Reading a Predicted Interface: A Minibinder on a GNAT Acetyltransferase

The target is a GNAT family N-acetyltransferase from Aminobacter, possibly one domain of a longer protein. Enzymes of this family move an acetyl group from acetyl-CoA to another molecule. The binder is a 70-residue minibinder. All structures and binding outcomes here come from computer models, and none has been measured in a laboratory.

Target sequence: MNDNAHTTLRPARSGDGQAVFDVTRHSVRELAQGHYSAEQIAGWMGNRTPDTYEALIAKGLMVVAEQDDRVVGFVDSEPGEVTRLFLLAGAAGSGLGKVLLEIGIQNARRDHDGPIKVESTINAEGFYRRHGFRTVERGYFSHGVGGEPIEIVHMEL

Starting binder sequence: MLRIVAILAEIDGEEIEYSKEKISYEEAIKKAREIREKLRKEGKKFKILLIADDKNKTIRIELSEEELNQ

Here is the predicted structure of the unmutated complex.
């Protein structure tokens, strides 16, 4: 029996905002250690708070992944776009990112005809490409306070 | 591709299996909508669950009314 592999995906609900914020913050921080300054990371998070994520949760398409009653990842979508996909490093490498992405894609198809979009960091581009996305355009994003813009890749499925 | 290996419903604390077909997530959502309509006619409170196979790991996916309302 593989008890330490139990993962439940469920709709996000009111009250999850702190956990979703924490997953986002920790995931973004790990990118900084390999690629971005602390100032860029602070600018990336900007004025976001747990309440920022409660507002996204209220839109009704966010799905969280839980392990041992702890949120370890999530995906969020809008019609036509997978808008956010974050996963703690300890949960990465288990195929959970693929599962979250496929759910996010299905949710993005709601009320939408046409390509499904994502805005990817450089290090995530390979992950999306392996799942059928293609690069449409490369660009830069400046997201608040901070020094240099962050390179992003616009991709479509 | 996400592979769904079972569709269950939790009704009054019991899990009842409605499908063992191995199907895509998209197809599983379509079948879940049919099951929801059947259970609504029976007037029961229920929760629909998809079971995904990820190599030696079972992933349980709870579906919201929002996901089923298409």
């Amino acid at each position: 029996m593989n008890d330490n592999a139990h993962t439940t995906l469920r709709p996000a609900r009111s009250g999850d905002g702190q956990a979703v914020f924490d997953v986002t913050r920790h995931s973004v921080r790990e990118l900084a250690q390999g690629h971005y300054s602390a100032e860029q990371i602070a600018g990336w998070m900007g004025n976001r708070t747990p309440d920022t994520y409660e507002a996204l949760i209220a839109k009704g398409l966010m799905v969280v992944a839980e392990q041992d009653d702890r949120v370890v990842g999530f995906v969020d979508s809008e019609p036509g776009e997978v808008t956010r996909l974050f996963l703690l490093a300890g949960a990465a490498g288990s195929g959970l990112g693929k599962v979250l992405l496929e759910i996010g894609i299905q949710n993005a198809r709601r009320d939408h005809d046409g390509p499904i979009k994502v805005e990817s960091t450089i290090n995530a581009e390979g992950f999306y490409r392996r799942h059928g996305f293609r690069t449409v355009e490369r660009g830069y994003f400046s997201h608040g306070v901070g020094g240099e813009p962050i390179e992003i890749v616009h991709m479509e499925l | 591709m996400l592979r769904i290996v079972a569709i269950l419903a939790e009704i009054d604390g019991e899990e009842i299996e409605y499908s063992k077909e191995k199907i895509s997530y998209e197809e599983a959502i379509k079948k879940a909508r049919e099951i929801r309509e059947k259970l609504r006619k029976e007037g029961k409170k229920f929760k629909i669950l998809l079971i995904a196979d990820d190599k030696n790991k079972t992933i349980r996916i709870e579906l919201s009314e929002e996901e089923l309302n298409q």

The target site has three neighbouring parts: an edge strand (Thr7 to Pro11), a helix face (Val99 to Asn107), and loops around Gly60, Gly95 and Arg110. In the starting model, binder strand 4 pairs with the target strand through the backbones of Arg60 and Glu62. Binder Leu2, Tyr25 and Ile61 rest against the target helix, and the binder's C-terminal tail lies near the loops. Each candidate below changes two binder residues in the working design, which is the best design so far.

1. Two changes come together: asparagine 56 to proline and glutamate 62 to isoleucine. Asn56 has no steady target contact. Glu62 lies against target Thr8 and Arg10, while its backbone pairs with Leu9. Is this candidate predicted to be affinity-enhancing, affinity-reducing or neutral?
Result: Predicted neutral, so the working design stays as it is. Ile62 keeps the backbone pairing and both neighbours and adds Pro11. Perhaps the extra nonpolar contact only makes up for the lost charge near Arg10.

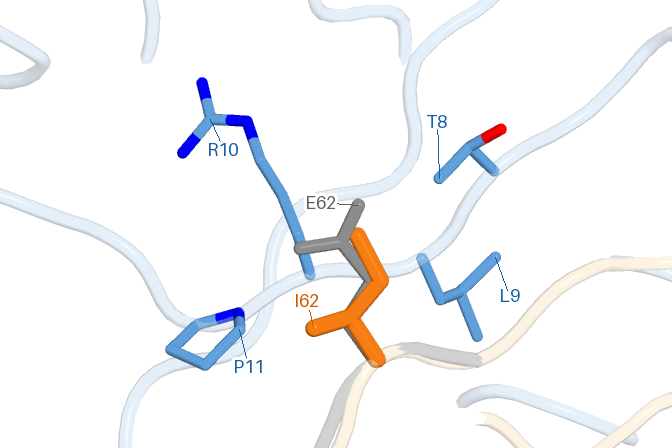
Close-up of glutamate 62 to isoleucine with target Thr8, Leu9, Arg10 and Pro11; the old side chain is gray, the new one orange and the target blue. Only one of the repeated predictions is pictured each time, with dashes for its possible hydrogen bonds; the text goes by what most predictions agree on, which may be fewer bonds.

2. The changes are glutamate 26 to serine, on helix 1, and lysine 57 to glutamate, on strand 4. Glu26 lies against target Gln106, and Lys57 only grazes Ser94. Is it true that this pair would leave predicted binding unaffected?
Result: No, binding is predicted to drop, and the working design is kept. The model places neither new residue confidently. Serine is shorter and position 57 has reversed its charge, but the pair cannot be separated.

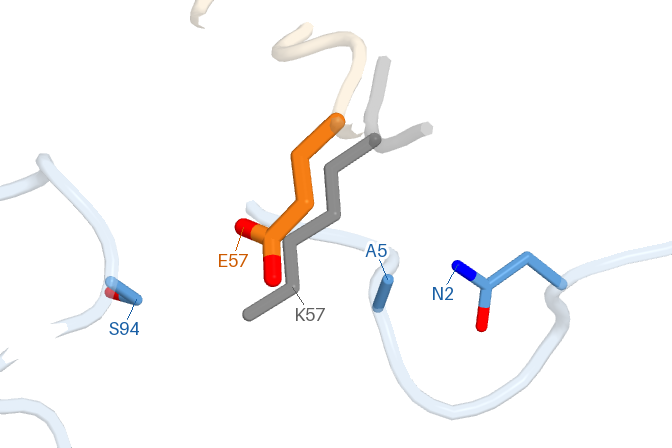
Close-up of lysine 57 to glutamate, laid onto the earlier design's pose, with target Asn2, Ala5 and Ser94.

3. Two changes fall in the C-terminal tail: glutamate 66 to lysine and asparagine 69 to glutamate. Glu66 touches target Gly60, and Asn69 has no steady contact. After both changes, how well is the binder expected to bind?
Result: Probably better than before, and both changes enter the working design. The Lys66 side chain hydrogen-bonds to the backbone of target Lys59 and also reaches Leu61 and Arg110. Glu69 forms a salt bridge with Arg110, an attraction of opposite charges that likely helps, though the pair was tested together.

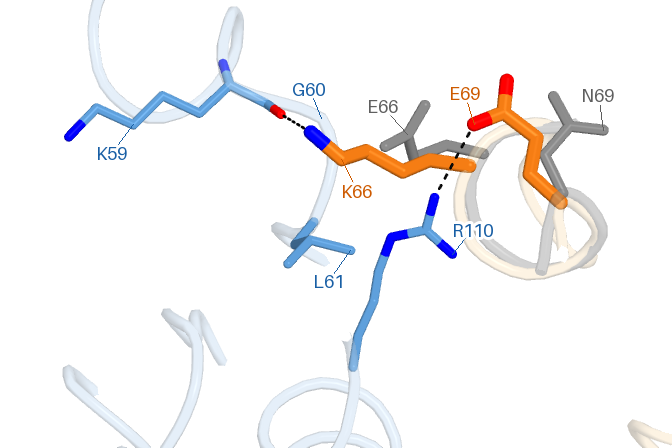
Close-up of glutamate 66 to lysine and asparagine 69 to glutamate with target Lys59, Gly60, Leu61 and Arg110.

4. On strand 4, arginine 60 becomes glutamate and glutamate 62 becomes aspartate. Arg60 pairs through its backbone with target Thr7 and Leu9. Glu62 does the same with Leu9, and its side chain touches Arg10 and Pro11. Would these be considered affinity-maturing changes?
Result: No, they are predicted to erode affinity severely, and neither is kept. Neither new residue has a confident position, so the strand pairing can no longer be relied on. The contacts do not show which change is responsible.

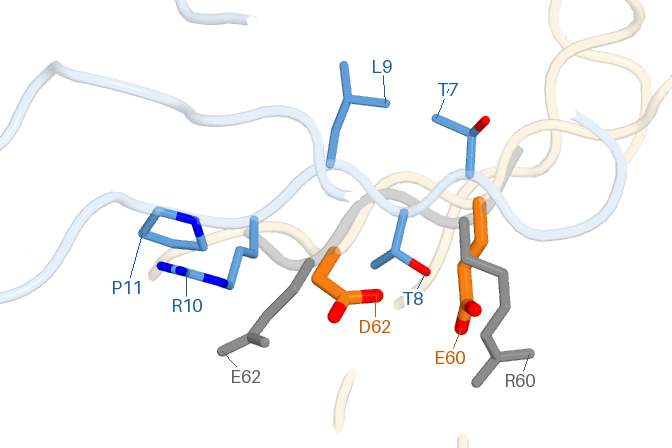
Close-up of arginine 60 to glutamate and glutamate 62 to aspartate with target Thr7, Thr8, Leu9, Arg10 and Pro11.

5. Here glutamate 62 to aspartate comes with leucine 8 to phenylalanine. Leu8, on strand 1, has no steady target contact; Glu62 has the contacts just described. Does this candidate make the binder stickier, according to the model?
Result: No, it is predicted to be less sticky, and the working design stands. Asp62 keeps its backbone pairing with Leu9 and its contact with Arg10 but loses Pro11. Its shorter side chain may reach less far, though Phe8 could also contribute from within the binder.

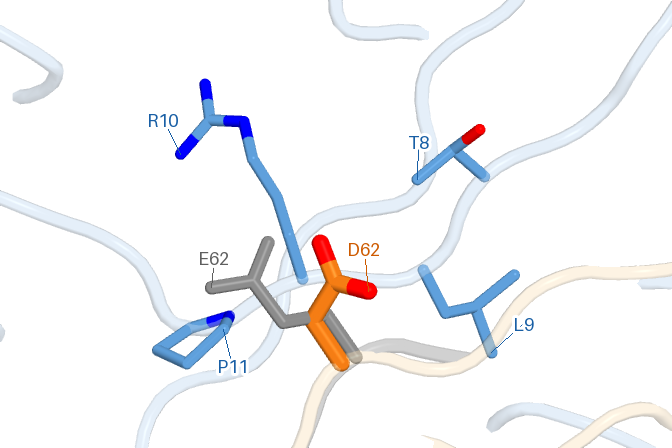
Close-up of glutamate 62 to aspartate with target Thr8, Leu9, Arg10 and Pro11.

6. The changes are leucine 2 to phenylalanine and glutamate 67 to lysine. Leu2 rests on target Val99 and Glu102, with a backbone hydrogen bond to Glu102. Glu67 touches and hydrogen-bonds to Asn107. How would you classify the candidate: affinity-enhancing, affinity-reducing or neutral?
Result: Predicted affinity-reducing, so neither change is carried forward. Phe2 still covers Val99 and Glu102, but the backbone bond is gone. Lys67 hydrogen-bonds to Gln106 and Asn107, while nearby Lys66 loses Lys59 and Gly60. The bulkier ring may fit poorly at position 2.

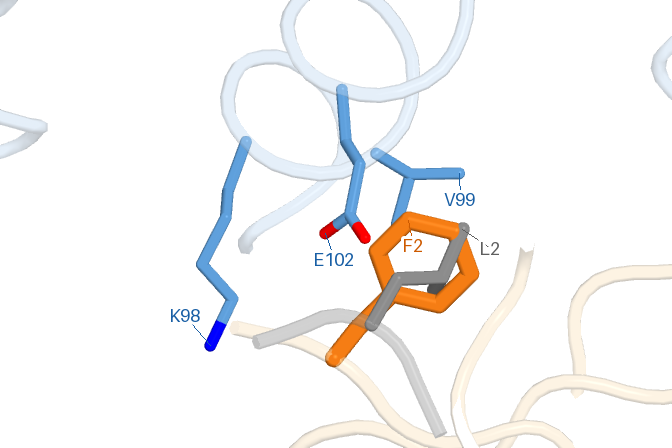
Close-up of leucine 2 to phenylalanine with target Lys98, Val99 and Glu102.

7. Next come lysine 57 to glutamine and threonine 58 to isoleucine, neighbours on strand 4. Lys57 grazes target Asp3 and Ser94, and Thr58 grazes Thr7. Is it true that predicted binding would be unaffected?
Result: No, it is expected to drop, and the working design is unchanged. Yet Gln57 gains hydrogen bonds to Thr7 and to the backbone of Ser94, while Ile58 still only grazes Thr7. The visible contacts do not explain the loss; the missing positive charge at 57 is one possibility.

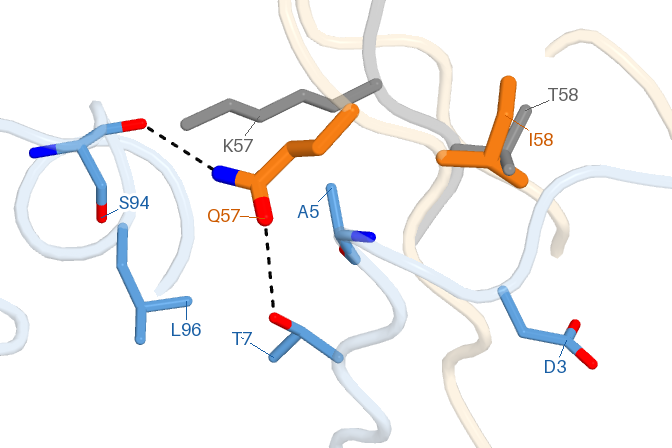
Close-up of lysine 57 to glutamine and threonine 58 to isoleucine with target Asp3, Ala5, Thr7, Ser94 and Leu96.

8. Leucine 2 changes to methionine and aspartate 54 to histidine. Leu2 has the contacts given above, and Asp54, on strand 3, merely grazes target Ser94 and Gly95. After these changes, how well should the binder bind?
Result: Probably better than before, and both join the working design. Met2 keeps all of leucine's contacts, including the backbone bond. The His54 side chain hydrogen-bonds to the backbone of Gly95 and touches Lys98 and Val99. Its larger surface likely helps, though the gain belongs to the pair.

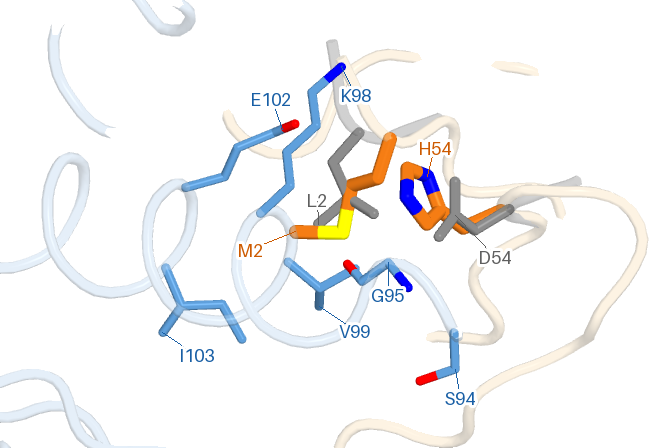
Close-up of leucine 2 to methionine and aspartate 54 to histidine with target Ser94, Gly95, Lys98, Val99, Glu102 and Ile103.

9. Arginine 60 to glutamate returns, now with serine 64 to asparagine. Arg60 pairs through its backbone with target Thr7 and Leu9, and Ser64 touches Pro11. Would this be considered an affinity-maturing candidate?
Result: No, it is predicted to erode affinity by a wide margin, so the working design stays. Glu60 keeps both backbone pairings, and Asn64 keeps Pro11 and adds a side-chain hydrogen bond to the backbone of Gly60. The listed contacts leave the large drop unexplained.

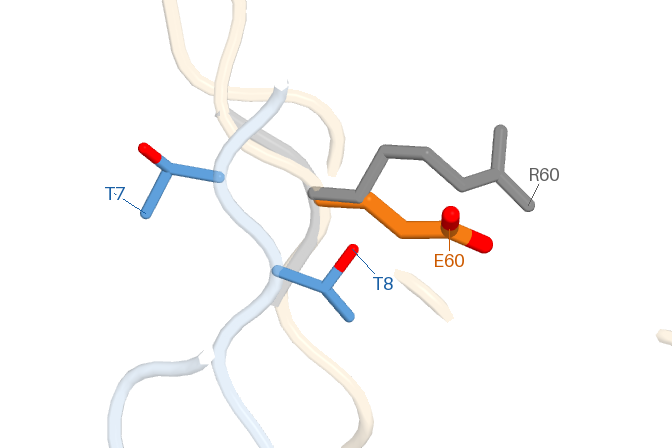
Close-up of arginine 60 to glutamate with target Thr7 and Thr8.

10. Two strand 4 neighbours change: isoleucine 61 to methionine and glutamate 62 to tyrosine. Ile61 rests on target Leu9 and Ile103. Glu62 pairs with Leu9 and touches Arg10 and Pro11. Does the model expect a stickier binder?
Result: No, a much less sticky one, and neither change is kept. Met61 holds the same neighbours, and Tyr62 keeps the pairing but trades Pro11 for Thr8. Farther off, Glu67 loses Asn107. Tyrosine's bulk may disturb the surroundings, but the two changes cannot be told apart.

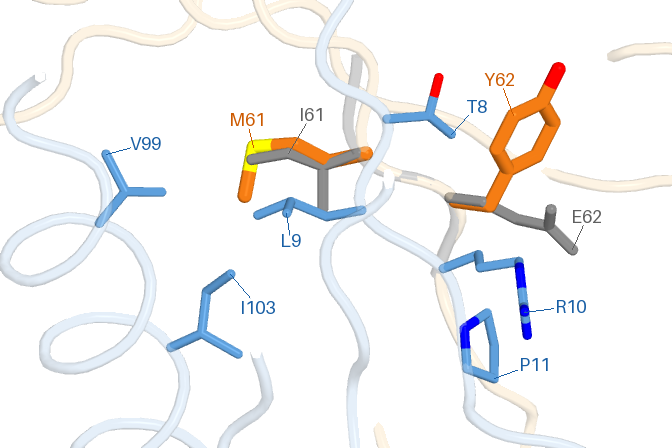
Close-up of isoleucine 61 to methionine and glutamate 62 to tyrosine with target Thr8, Leu9, Arg10, Pro11, Val99 and Ile103.

11. Tyrosine 25 changes to glutamate and lysine 66 to arginine. Tyr25, on helix 1, lies against target Ile103 and Gln106. Lys66 bonds to the backbone of Lys59 and touches Gly60, Leu61 and Arg110. Is the candidate affinity-enhancing, affinity-reducing or neutral?
Result: Predicted strongly affinity-reducing; the working design is kept. Glu25 loses Ile103 and only grazes Gln106. Arg66 loses Lys59 and Gly60, and Met2 lets go of Glu102. A charged group replacing an aromatic ring beside Ile103 is a likely contributor.

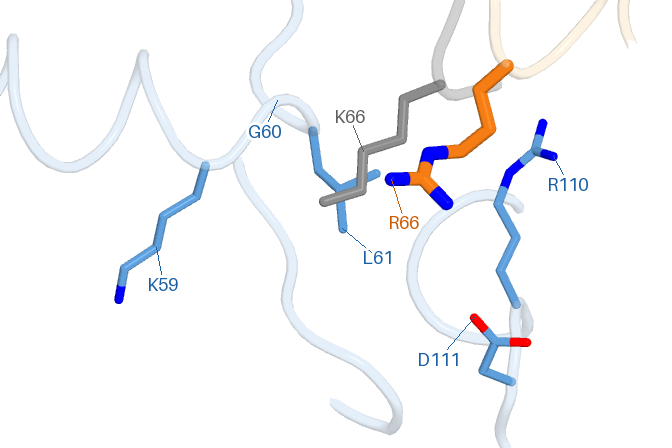
Close-up of lysine 66 to arginine with target Lys59, Gly60, Leu61, Arg110 and Asp111.

12. Lysine 57 to aspartate is joined by glutamate 62 to aspartate. Lys57 grazes target Asn4, while Glu62 pairs with Leu9 and touches Arg10 and Pro11. Is it true that predicted binding would be unaffected?
Result: No, it is expected to fall sharply, and the working design remains. Neither aspartate is placed confidently. Position 57 again loses its positive charge and position 62 its longer side chain, and the two effects cannot be divided.

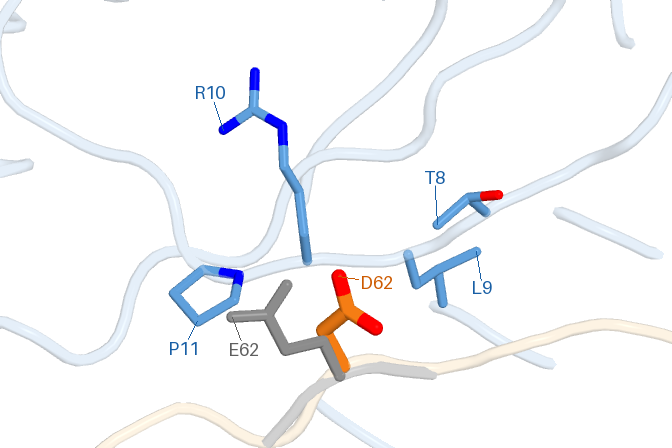
Close-up of glutamate 62 to aspartate, laid onto the earlier design's pose, with target Thr8, Leu9, Arg10 and Pro11.

13. The changes are isoleucine 4 to valine, on strand 1, and glutamate 67 to methionine, in the tail. Ile4 has no steady target contact, and Glu67 touches and hydrogen-bonds to Asn107. After both, how well is the binder likely to bind?
Result: Probably better than before, and both changes are carried forward. Met67 gives up Asn107 and settles against Val63, a match of nonpolar side chains that likely helps. Gln70 now pairs through its backbone with Asp111. Val4 still touches nothing on the target.

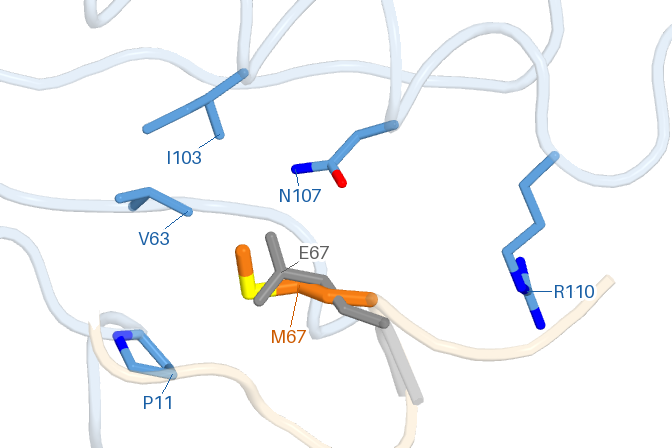
Close-up of glutamate 67 to methionine with target Pro11, Val63, Ile103, Asn107 and Arg110.

14. Histidine 54 changes to serine and isoleucine 61 to valine. His54 bonds to the backbone of target Gly95 and touches Gly95 and Val99. Ile61 rests on Leu9 and Ile103. Would this be considered affinity-maturing?
Result: No, it is predicted to erode affinity, so the working design keeps both original residues. Ser54 loses the hydrogen bond and only grazes its neighbours, as expected of a much smaller side chain. Val61 keeps both contacts, though its smaller size may also cost something.

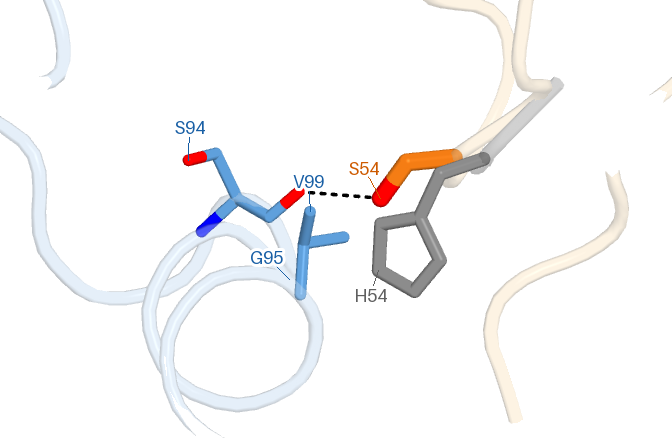
Close-up of histidine 54 to serine with target Ser94, Gly95 and Val99.

15. Tyrosine 25 changes to arginine and glutamate 69 to asparagine. Tyr25 lies against target Ile103 and Gln106, and Glu69 holds its salt bridge with Arg110. Is the result a stickier binder, by prediction?
Result: No, a far less sticky one, and neither change is adopted. Neither new residue has a confident position. The candidate removes both an aromatic contact and a charge attraction, so either loss could matter.

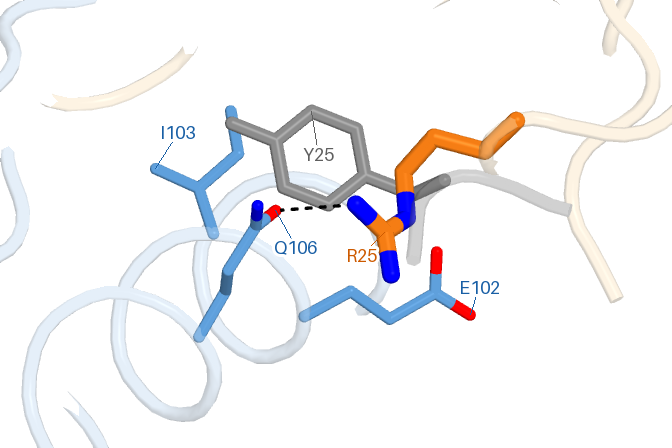
Close-up of tyrosine 25 to arginine with target Glu102, Ile103 and Gln106.

16. Arginine 33 and leucine 63 both change to glutamate. Arg33, on helix 1, grazes target Gln106, and Leu63 grazes Pro11. How would you classify this candidate: affinity-enhancing, affinity-reducing or neutral?
Result: Predicted strongly affinity-reducing; the working design stands. Neither glutamate is confidently placed. The original contacts were too slight to explain so large a drop. A charge in place of nonpolar Leu63 may upset the binder itself, but that is only an inference.

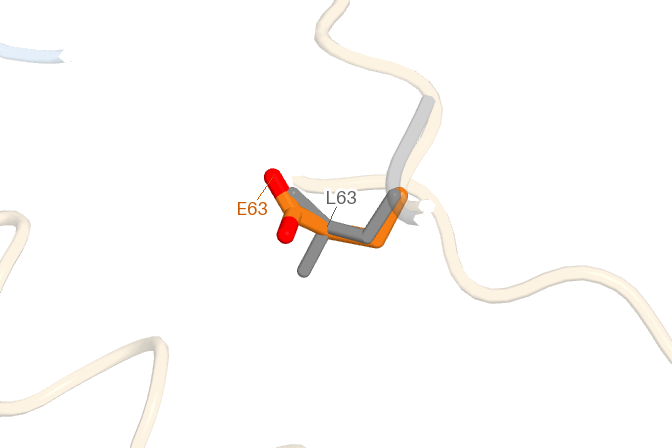
Close-up of leucine 63 to glutamate; no target residue is close enough to be drawn.

17. Isoleucine 59 changes to glutamine and lysine 66 to leucine. Ile59, on strand 4, rests on target Thr7 and Val99. Lys66 touches Gly60, Leu61 and Arg110, whose positive charge matches its own. Is it true that predicted binding would be unaffected?
Result: No, it is expected to drop, and neither change is kept. Gln59 leaves Thr7 and Val99 for Leu9, while Leu66 keeps all three neighbours. A polar side chain in place of a nonpolar one at 59 may be costly, but the pair leaves this unsettled.

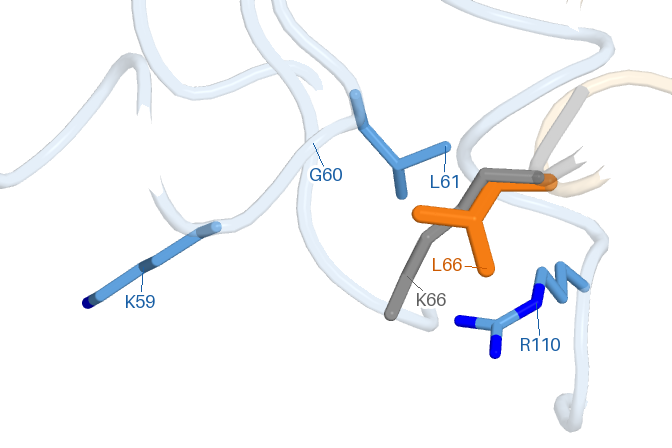
Close-up of lysine 66 to leucine with target Lys59, Gly60, Leu61 and Arg110.

The best design overall is the one reached with candidate 13. It differs from the start by leucine 2 to methionine, isoleucine 4 to valine, aspartate 54 to histidine, glutamate 66 to lysine, glutamate 67 to methionine and asparagine 69 to glutamate. It is predicted to bind far better than the starting design.

Final binder sequence: MMRVVAILAEIDGEEIEYSKEKISYEEAIKKAREIREKLRKEGKKFKILLIADHKNKTIRIELSEKMLEQ

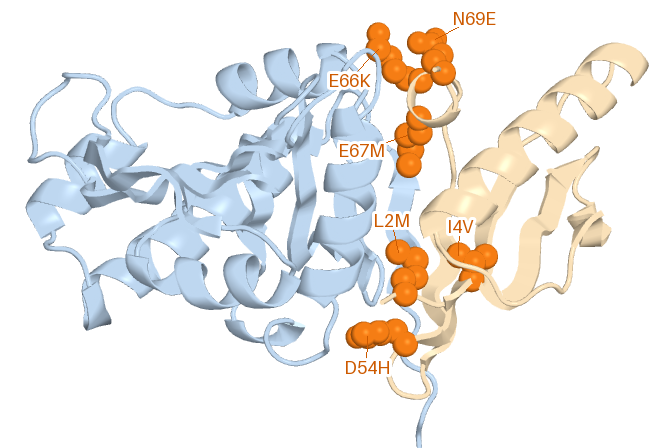
The whole final complex, with the target pale blue, the binder pale orange and the side chains that differ from the start shown as orange spheres.

What does this target want from a binder? The predictions favor a strand that pairs with target Thr7 and Leu9 through residues 60 and 62. Arginine is the safer choice at 60: glutamate fares far worse with two different partners, even when the pairing survives. At 62, glutamate and isoleucine look about equal, while aspartate does poorly in all three of its pairings and tyrosine in its only one.

Around the target helix, the predictions favor nonpolar side chains at 2, 59 and 61, with methionine at 2 rather than phenylalanine, and aromatic tyrosine at 25, where either charge goes with a large loss. Histidine suits 54, beside Gly95. Near the loops, they favor lysine at 66, methionine at 67 against Val63, and glutamate at 69 facing Arg110. Lysine 57 is worth keeping despite its slight contacts, since all three replacements accompany losses.

Avoid short or charged substitutes where a side chain fills space against the helix, and do not trust a new hydrogen bond alone to signal improvement. Because every candidate carries two changes, these lessons about single positions remain tentative.